# Mutating a minibinder against a Listeria grayi ABM domain protein

The target was an ABM domain-containing protein from Listeria grayi, and the sequence used may cover only one domain of it.

Target sequence: MRTIKLKNKTASYKLETDDSTVYRINAGTADQSFNCIDREGVLPDVQSFAVLNYIYVAVGQEAAFEKRFLGRSRRLSENKGFLAIRVLRPEQSRHYIIITWWEEEADFHAWQASTSYQKTHQKRATDKGLDHQNQVVDRTKSYHLGFQSKGGM

Starting minibinder, 70 residues: MPDEELERILQQLENLYEMVSDEGDRKVIKEAMRKFEEAMKTGEDTDEIIREFYQVYQHFQSKFEDQLMQ

Predicted complex (target, then binder):
Amino acid sequence: MRTIKLKNKTASYKLETDDSTVYRINAGTADQSFNCIDREGVLPDVQSFAVLNYIYVAVGQEAAFEKRFLGRSRRLSENKGFLAIRVLRPEQSRHYIIITWWEEEADFHAWQASTSYQKTHQKRATDKGLDHQNQVVDRTKSYHLGFQSKGGM
Amino acid sequence: MPDEELERILQQLENLYEMVSDEGDRKVIKEAMRKFEEAMKTGEDTDEIIREFYQVYQHFQSKFEDQLMQ
């Protein structure tokens, strides 16, 4: 089991993992357990920047969400400074967590800005796409957090 | 309850603003924050303000989710 400390201005989290399937996150009050269902890259053992994307998945929509995410293009590794991604299925909660690690915070922001510019000028073909997404993911209960990440401390 | 929710909403926007680096996107988030702060001062009809928040917030969460699918 490895322990990774995640810190930002307002929070200090602890991630424990066997770097395979078992992930536990302590966010101050209670441990939440997860199973890793997909991964790319090597977990960093030096200081890096981690982004935890908490995605609230509606009851009964787990298979639909997982199918969509596991079918992704897998192009994140083409970005400067990308280190790893882990897709975490919750054992108790409704939040899947997708964690990305970057060499530096600036690398995350550069990726976000480049992709954001391209996507900002695209429109969805129909409102049906938005309605379908709202049936699977509740974005009003979803969020993401950035942390300085330090393993082995 | 509604006052606690409005404070949470503003905190969610502040957190989102810290995570986003695109200047145009930051302006959109900052304008939403300004509107919520003004509404909190006036105590006005919160339904439209909450709905506008969730439109802005969901837009950026969807955009980030789509980025992860790359």
């Amino acid at each position: 089991m490895r322990t990774i400390k995640l810190k930002n201005k307002t929070a200090s989290y602890k991630l424990e993992t066997d770097d395979s399937t078992v992930y536990r996150i302590n966010a101050g009050t209670a441990d939440q357990s997860f199973n890793c269902i997909d991964r790319e890259g090597v977990l960093p053992d030096v200081q890096s920047f981690a982004v935890l994307n908490y995605i609230y998945v509606a009851v009964g929509q787990e298979a639909a969400f997982e199918k969509r995410f596991l079918g992704r293009s897998r192009r994140l590794s083409e970005n400067k400074g990308f280190l790893a991604i882990r897709v975490l299925r919750p054992e108790q909660s409704r939040h899947y967590i997708i964690i990305t690690w970057w060499e530096e915070e600036a690398d995350f922001h550069a990726w976000q800005a480049s992709t954001s510019y391209q996507k900002t000028h695209q429109k969805r073909a129909t409102d049906k796409g938005l309605d379908h997404q709202n049936q699977v993911v509740d974005r009003t209960k979803s969020y993401h957090l950035g942390f300085q990440s330090k393993g082995g401390m | 309850m509604p006052d606690e929710e409005l404070e949470r909403i503003l905190q969610q926007l502040e957190n989102l603003y810290e995570m986003v680096s695109d200047e145009g996107d930051r302006k959109v988030i900052k304008e939403a924050m300004r509107k919520f702060e003004e509404a909190m001062k006036t105590g006005e009809d919160t339904d439209e303000i909450i709905r506008e928040f969730y439109q802005v917030y969901q837009h950026f969460q969807s955009k980030f989710e789509d980025q992860l699918m790359q």

The site on the target combined strand residues (V51, N53, I98, H144) with helical aromatics (F69, F108, W111), bordered by polar loops around S73 and R139. The starting binder met it with helix 1, the following loop, helix 3 and the C-terminus. All complexes were modeled, so every structure and binding outcome here was a prediction rather than a measurement.

## Q61->Y and Q67->S

Looked first at Q61->Y with Q67->S. Predicted call: weaker binding than the start.

In binder helix 3, Q61 had hydrogen-bonded to target H144, whereas the bulkier tyrosine bonded to target N53 and reached R139. Serine at 67 stayed against target W111 and T115 but lost the glutamine's contact with Q112. Neither mutation could be blamed alone, and the start remained the working design.

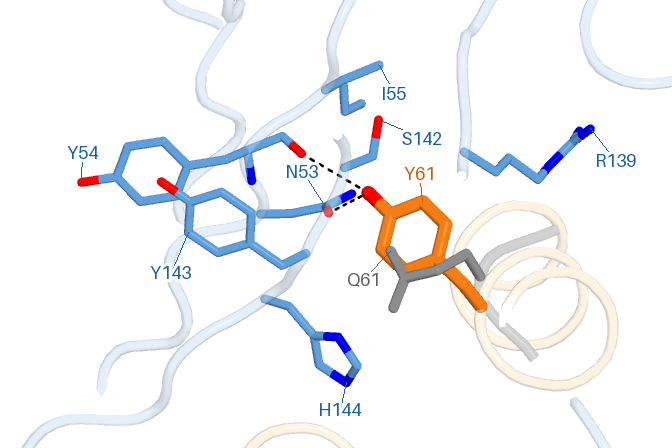
Q61->Y among target N53, R139, S142, Y143 and H144, with the old side chain gray, the new one orange and target residues blue. Only one of the repeated predictions is pictured each time, with dashes for its possible hydrogen bonds; the description keeps to bonds found in a majority of the models.

## Q67->A

The predicted effect of Q67->A on binding, judged against the working design, was an improvement.

Alanine gave up a hydrogen bond to the target Q112 backbone and rested against target W111 and Y117. The binder's S21 gained a bond to Q112, and its H59 engaged target H121. A small, nonpolar, helix-favoring residue plausibly suited these aromatic neighbors better than glutamine had. The mutation was kept.

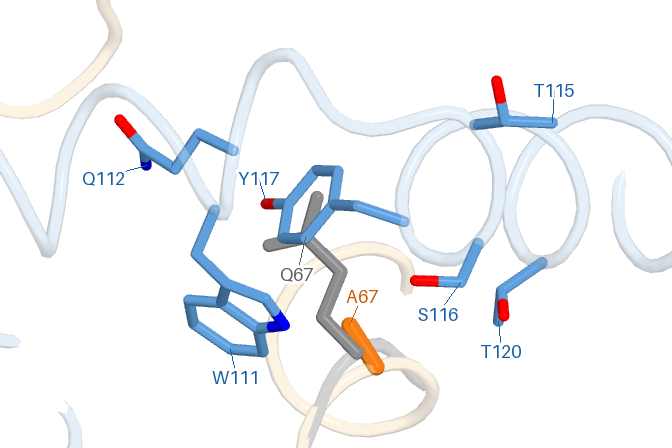
Q67->A beside target W111, Q112, T115 and Y117.

## S62->K and M69->L

Adding S62->K and M69->L was expected to make binding tighter.

Serine had lain against target R139, and the longer lysine also reached target L130, although its charge came close to target R68. Leucine preserved the methionine's contacts with target R68, F69 and R72 and its backbone bond to S73. The added reach may have helped, but the two effects were not separated. Both mutations were carried forward, despite lost contacts with target H121 and R124.

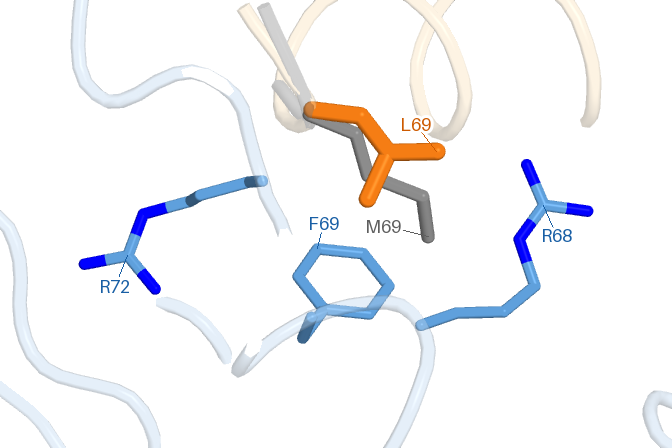
M69->L beside target R68, F69 and R72.

## L68->N

The computed effect of L68->N on binding was negative.

Near the end of helix 3, leucine had nestled among target N53, F69, I98 and W111. Asparagine formed a hydrogen bond with N53 but no longer reached W111. That bond probably did not repay the cost of stripping water from an amide in a mostly nonpolar pocket. The working design kept L68.

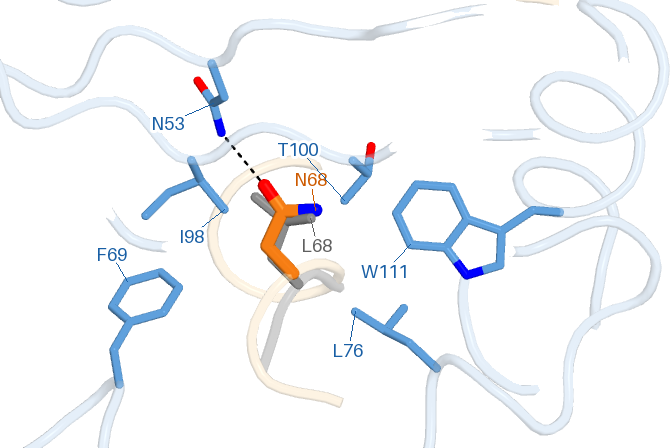
L68->N among target N53, F69, I98 and W111.

## S21->P and F64->M

With S21->P and F64->M in place, the modeled binder appeared to underperform the working design.

Binder loop residue S21 had hydrogen-bonded to target H109 and Q112. Proline, which has neither a hydroxyl nor a backbone NH, touched both without bonding. Methionine at 64 retained target F108, W111 and H144 and added Q112, but lost V51 and N53. Either the missing loop bonds or the missing ring could have been responsible, and both mutations were dropped.

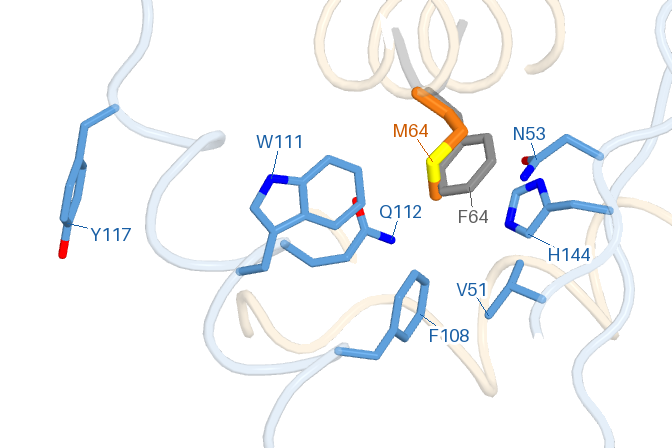
F64->M among target V51, N53, F108, W111, Q112 and H144.

## K62->D

When K62->D was applied, the predicted hold on the target weakened sharply.

Aspartate made a salt bridge with target R139 and removed the positive charge near target R68, both apparently favorable changes. However, it fell short of target L130, and binder E65 stopped packing against R139. Side-chain length may have mattered more than charge pairing, though the contacts did not account for so large a drop. K62 stayed.

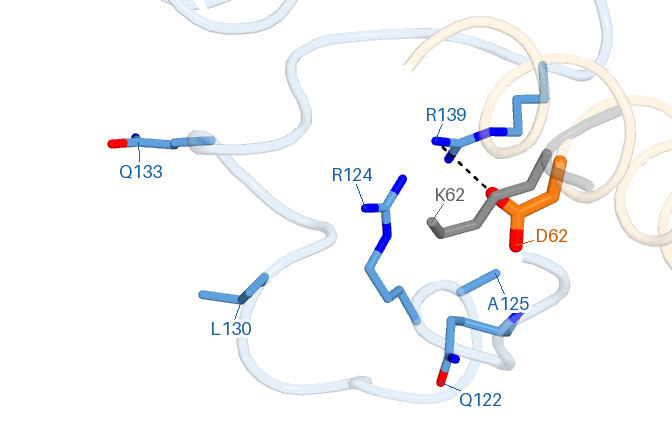
K62->D near target R124, L130 and R139.

## D66->G

Looked at D66->G next. Predicted call: greatly reduced binding.

Aspartate had formed a salt bridge with target R68, while glycine made no lasting contact. Binder E65 also came away from target I55. Glycine's flexibility tends to destabilize helices, so it may have loosened this stretch of helix 3 as well as removing a charge pair. The mutant was discarded.

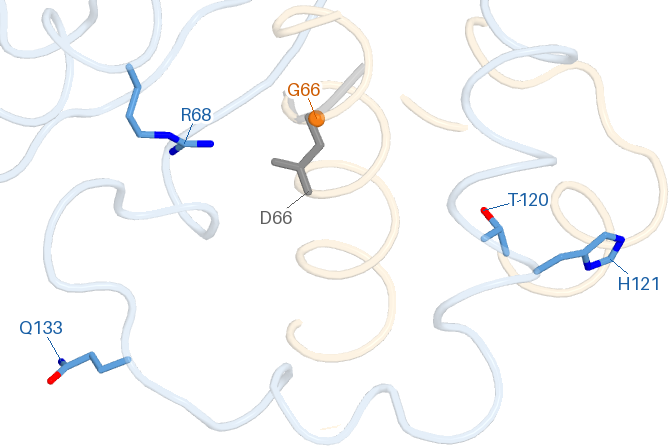
D66->G near target R68, T120, H121 and Q133.

## M19->L and Q58->A

Judged against the working design, M19->L with Q58->A brought a reduction in predicted binding.

In helix 1, leucine occupied much the same patch as methionine, against target F108, H144 and L145, but exchanged V51 for F49. In helix 3, alanine lost the glutamine's contact with target T140 and picked up H132. Binder Q12 and Y57 also lost their bonds to the target backbone at T140 and S142. This suggested a poorer fit along that loop, without isolating either mutation. The pair was not kept.

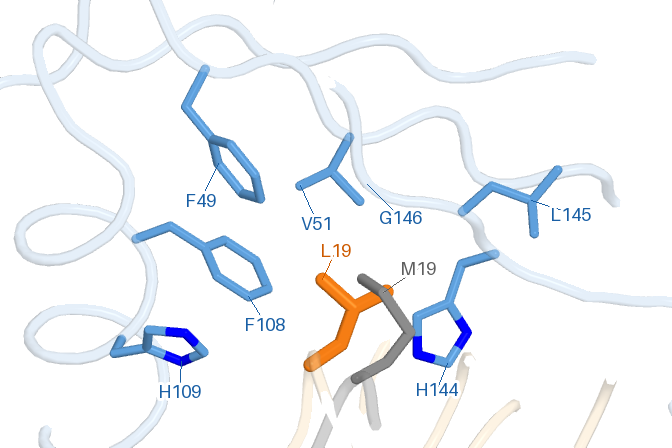
M19->L among target F49, V51, F108, H144 and L145.

## K62->L and F64->L

Adding K62->L and F64->L was predicted to make binding much weaker.

Leucine at 62 stayed against target R139 but traded L130 for R124. Leucine at 64 retained target N53, W111 and H144, yet missed V51 and F108, which the phenyl ring had reached. It may have underfilled that space, although losing the lysine could also have contributed. The working design was unchanged.

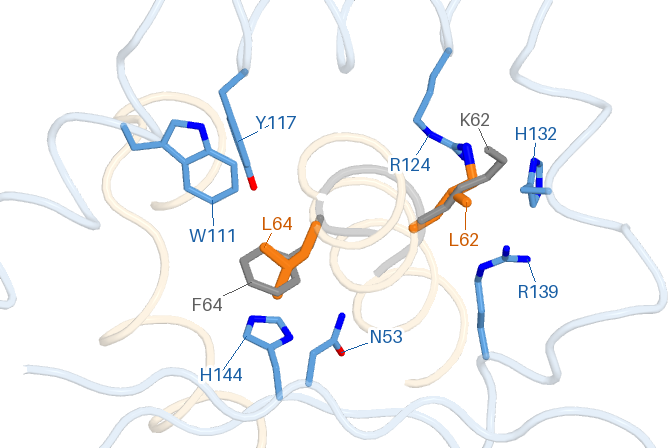
F64->L and K62->L with target N53, W111, R124, R139 and H144.

## L69->Q and Q70->N

The modeled effect of L69->Q with Q70->N on binding was negative.

Glutamine at 69 kept target F69 and the backbone bond to S73, but no longer lay along R68 and R72, whose hydrocarbon stems can support a nonpolar partner. At the binder's terminus, the shorter asparagine retained bonds to target R75 and T120 while losing R74 and S116. Either loss could have explained the result, and neither mutation was retained.

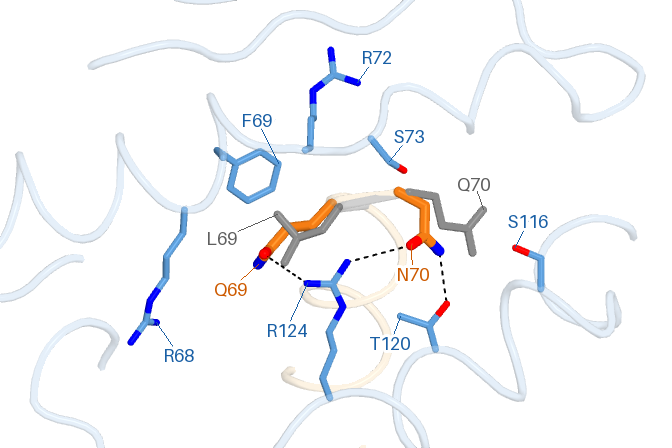
Q70->N and L69->Q near target R68, F69, R72, S73, S116 and T120.

## L69->F

With L69->F in place, the binder was predicted to fall short of the working design.

Phenylalanine touched the same target residues as leucine, R68, F69 and R72, and kept the backbone bond to S73, so the local contacts offered no explanation. Elsewhere, binder S21 lost its bond to target H109, and binder E65 left target I55. The larger ring may have shifted how the binder sat. L69 stayed.

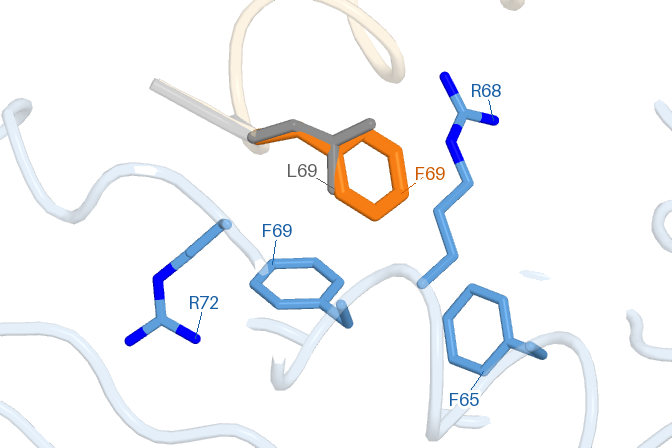
L69->F beside target F65, R68, F69 and R72.

## M19->L and Q61->N

When M19->L and Q61->N were applied, predicted binding strengthened.

Leucine now touched both target F49 and V51, kept F108, H144 and L145, and added a bond from its backbone to H109. Asparagine, a methylene shorter than glutamine, preserved the bond to target H144 and added bonds to the target backbone at R139 and S142. Binder R8, Q12 and N15 made new contacts with target T140, Y143 and L145, respectively, while binder F64 lost target N53 and F108.

M19->L had fared worse alongside Q58->A, so the accompanying mutation seemed to matter, but leucine's own contribution remained unresolved. Both L19 and N61 entered the working design.

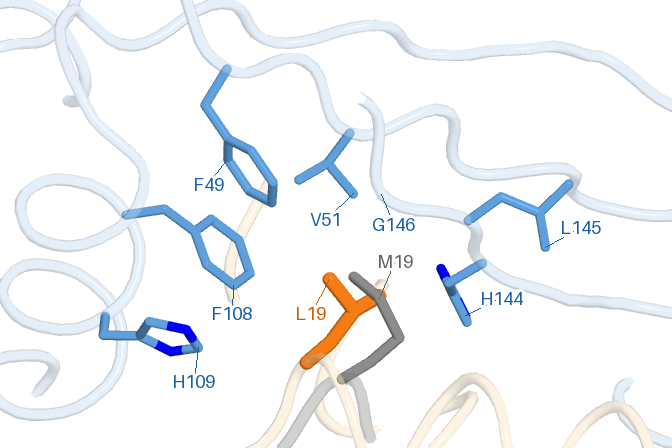
M19->L with target F49, V51, F108, H109, H144 and L145.

## S21->L and D66->E

Looked at S21->L together with D66->E. Predicted call: reduced binding.

Leucine still touched target H109 and bonded through its backbone to Q112, but could not replace the serine hydroxyl's bond to that glutamine. Position 66 was by now peripheral: aspartate only grazed target Y117, and glutamate only grazed K119. The lost hydroxyl was a plausible cause, in line with the proline mutant, though neither isolated position 21. Both mutations were dropped.

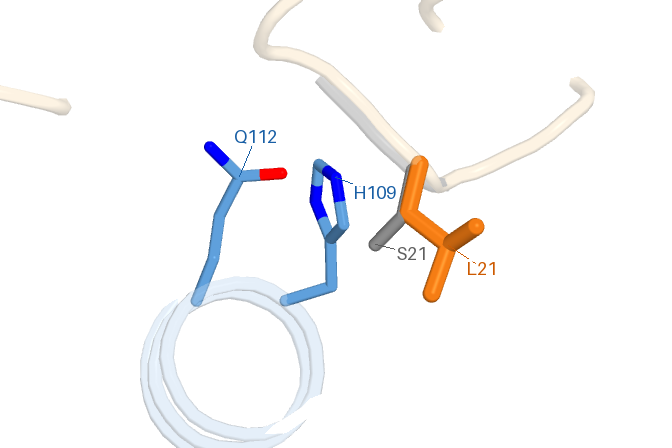
S21->L beside target H109 and Q112.

## I9->R and E18->D

The predicted effect of I9->R with E18->D, judged against the working design, was roughly neutral.

Both helix 1 positions had lain at the fringe of the interface. Isoleucine had brushed target T140, and arginine found no stable partner. Glutamate had skimmed target E105 and H109, whereas aspartate formed a salt bridge with target K9 and bonded through its backbone to H109. Contacts lost by binder R8, Q12 and L16 may have offset those gains. The pair was not adopted.

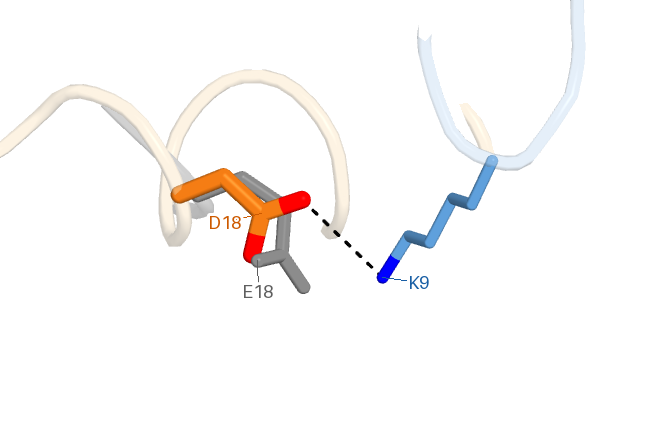
E18->D beside target K9.

## Y54->E

Adding Y54->E to the binder was expected to make binding weaker.

The helix 3 tyrosine had rested on target T140, while glutamate made no persistent contact. Binder R8, Q12 and L16 also lost their contacts with target T140, Y143 and H144. The broad ring probably supported this edge of the interface in a way a flexible acid could not. The tyrosine was retained.

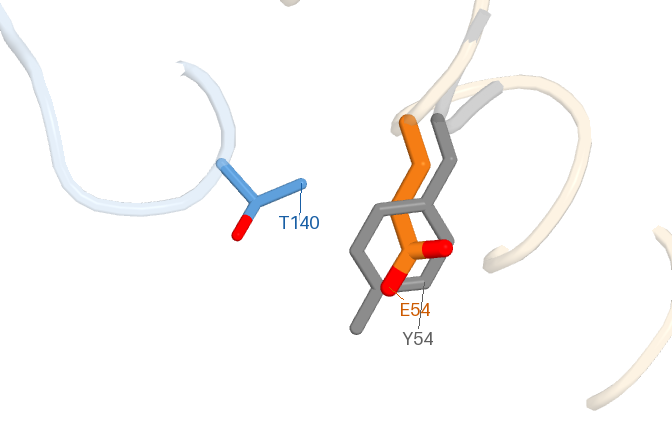
Binder mutation Y54->E beside target T140.

## Q58->A

The computed effect of Q58->A alone on binding was negative.

Glutamine had lain against target R139 and T140. Alanine scarcely reached R139, and binder R8 lost its bond to the T140 backbone. Position 58 seemed to need enough length to meet this loop, which may also have explained the earlier result for M19->L with Q58->A. Q58 stayed.

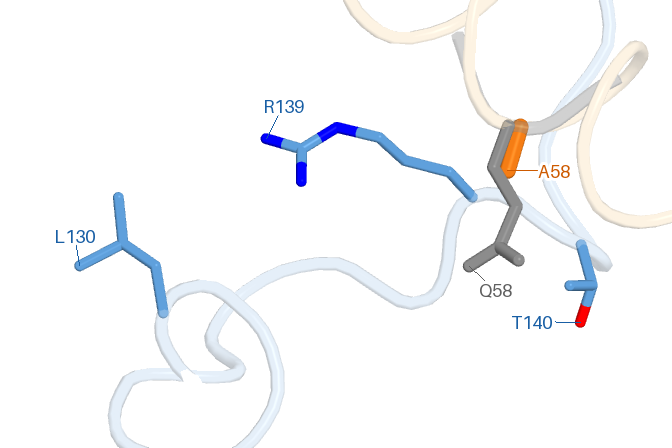
Q58->A near target L130, R139 and T140.

## Q12->I and F64->M

With Q12->I and F64->M in place, the modeled binder appeared to underperform the working design by a wide margin.

Glutamine in helix 1 had leaned on target Y143, but isoleucine found no regular partner. Methionine kept target H144 and even added F108, while binder R8, L16 and Y57 lost contacts at target T140 or H144. Every mutant that replaced F64 fared worse, hinting that the ring mattered, but each carried a second mutation. This pair was discarded too.

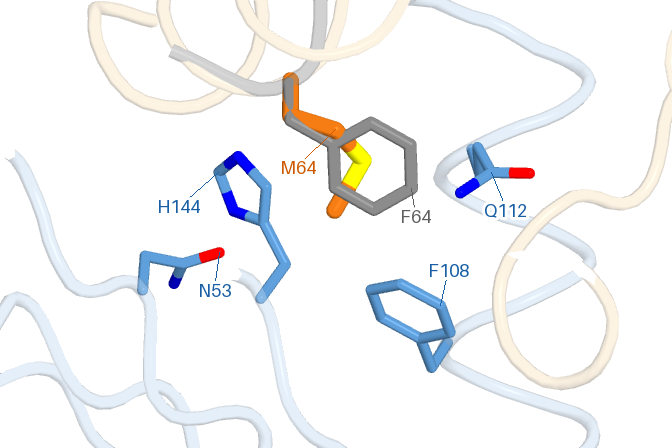
F64->M among target N53, F108, Q112 and H144.

## The final design and what the target favored

The best design carried M19->L, Q61->N, S62->K, Q67->A and M69->L. It was predicted to bind far better than the start, and its interface was modeled with confidence.

Final sequence: MPDEELERILQQLENLYELVSDEGDRKVIKEAMRKFEEAMKTGEDTDEIIREFYQVYQHFNKKFEDALLQ

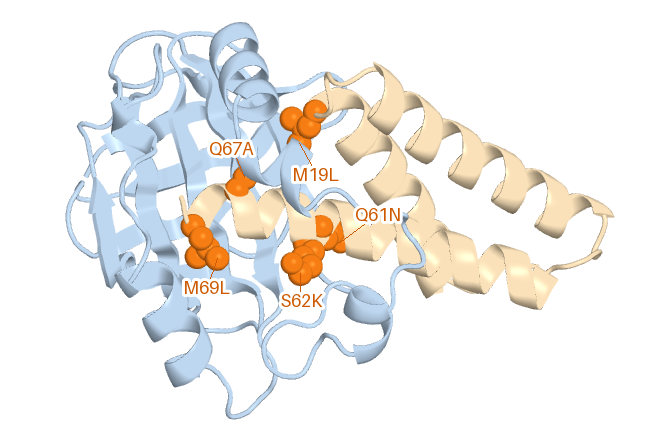
The whole final complex, with the target pale blue, the binder pale orange and side chains that differ from the start as orange spheres.

The predictions favored nonpolar binder residues on the target's hydrophobic patches: L19 against F49, V51 and F108, F64 against H144, a small A67 against W111, L68 against F69 and I98, and L69 against R68 and F69. Single mutations supported the choices at 67, 68 and 69, while the evidence at 19 and 64 came only from pairs.

Along target R139 to H144, they favored side chains that could both pack and hydrogen-bond: the binder's aromatic Y54, its amides Q12, Q58 and N61, and its long K62. Binder S21 bonded to target Q112, binder E65 paired with target R68 and R139, and the binder's terminal backbone ran along target S73 to R75.

The predictions argued against a polar amide at binder position 68, a bulky ring at 69, glycine at 66, truncation at 58, and acids at 54 or 62. A new hydrogen bond or salt bridge did not ensure better predicted binding when existing packing was lost with it.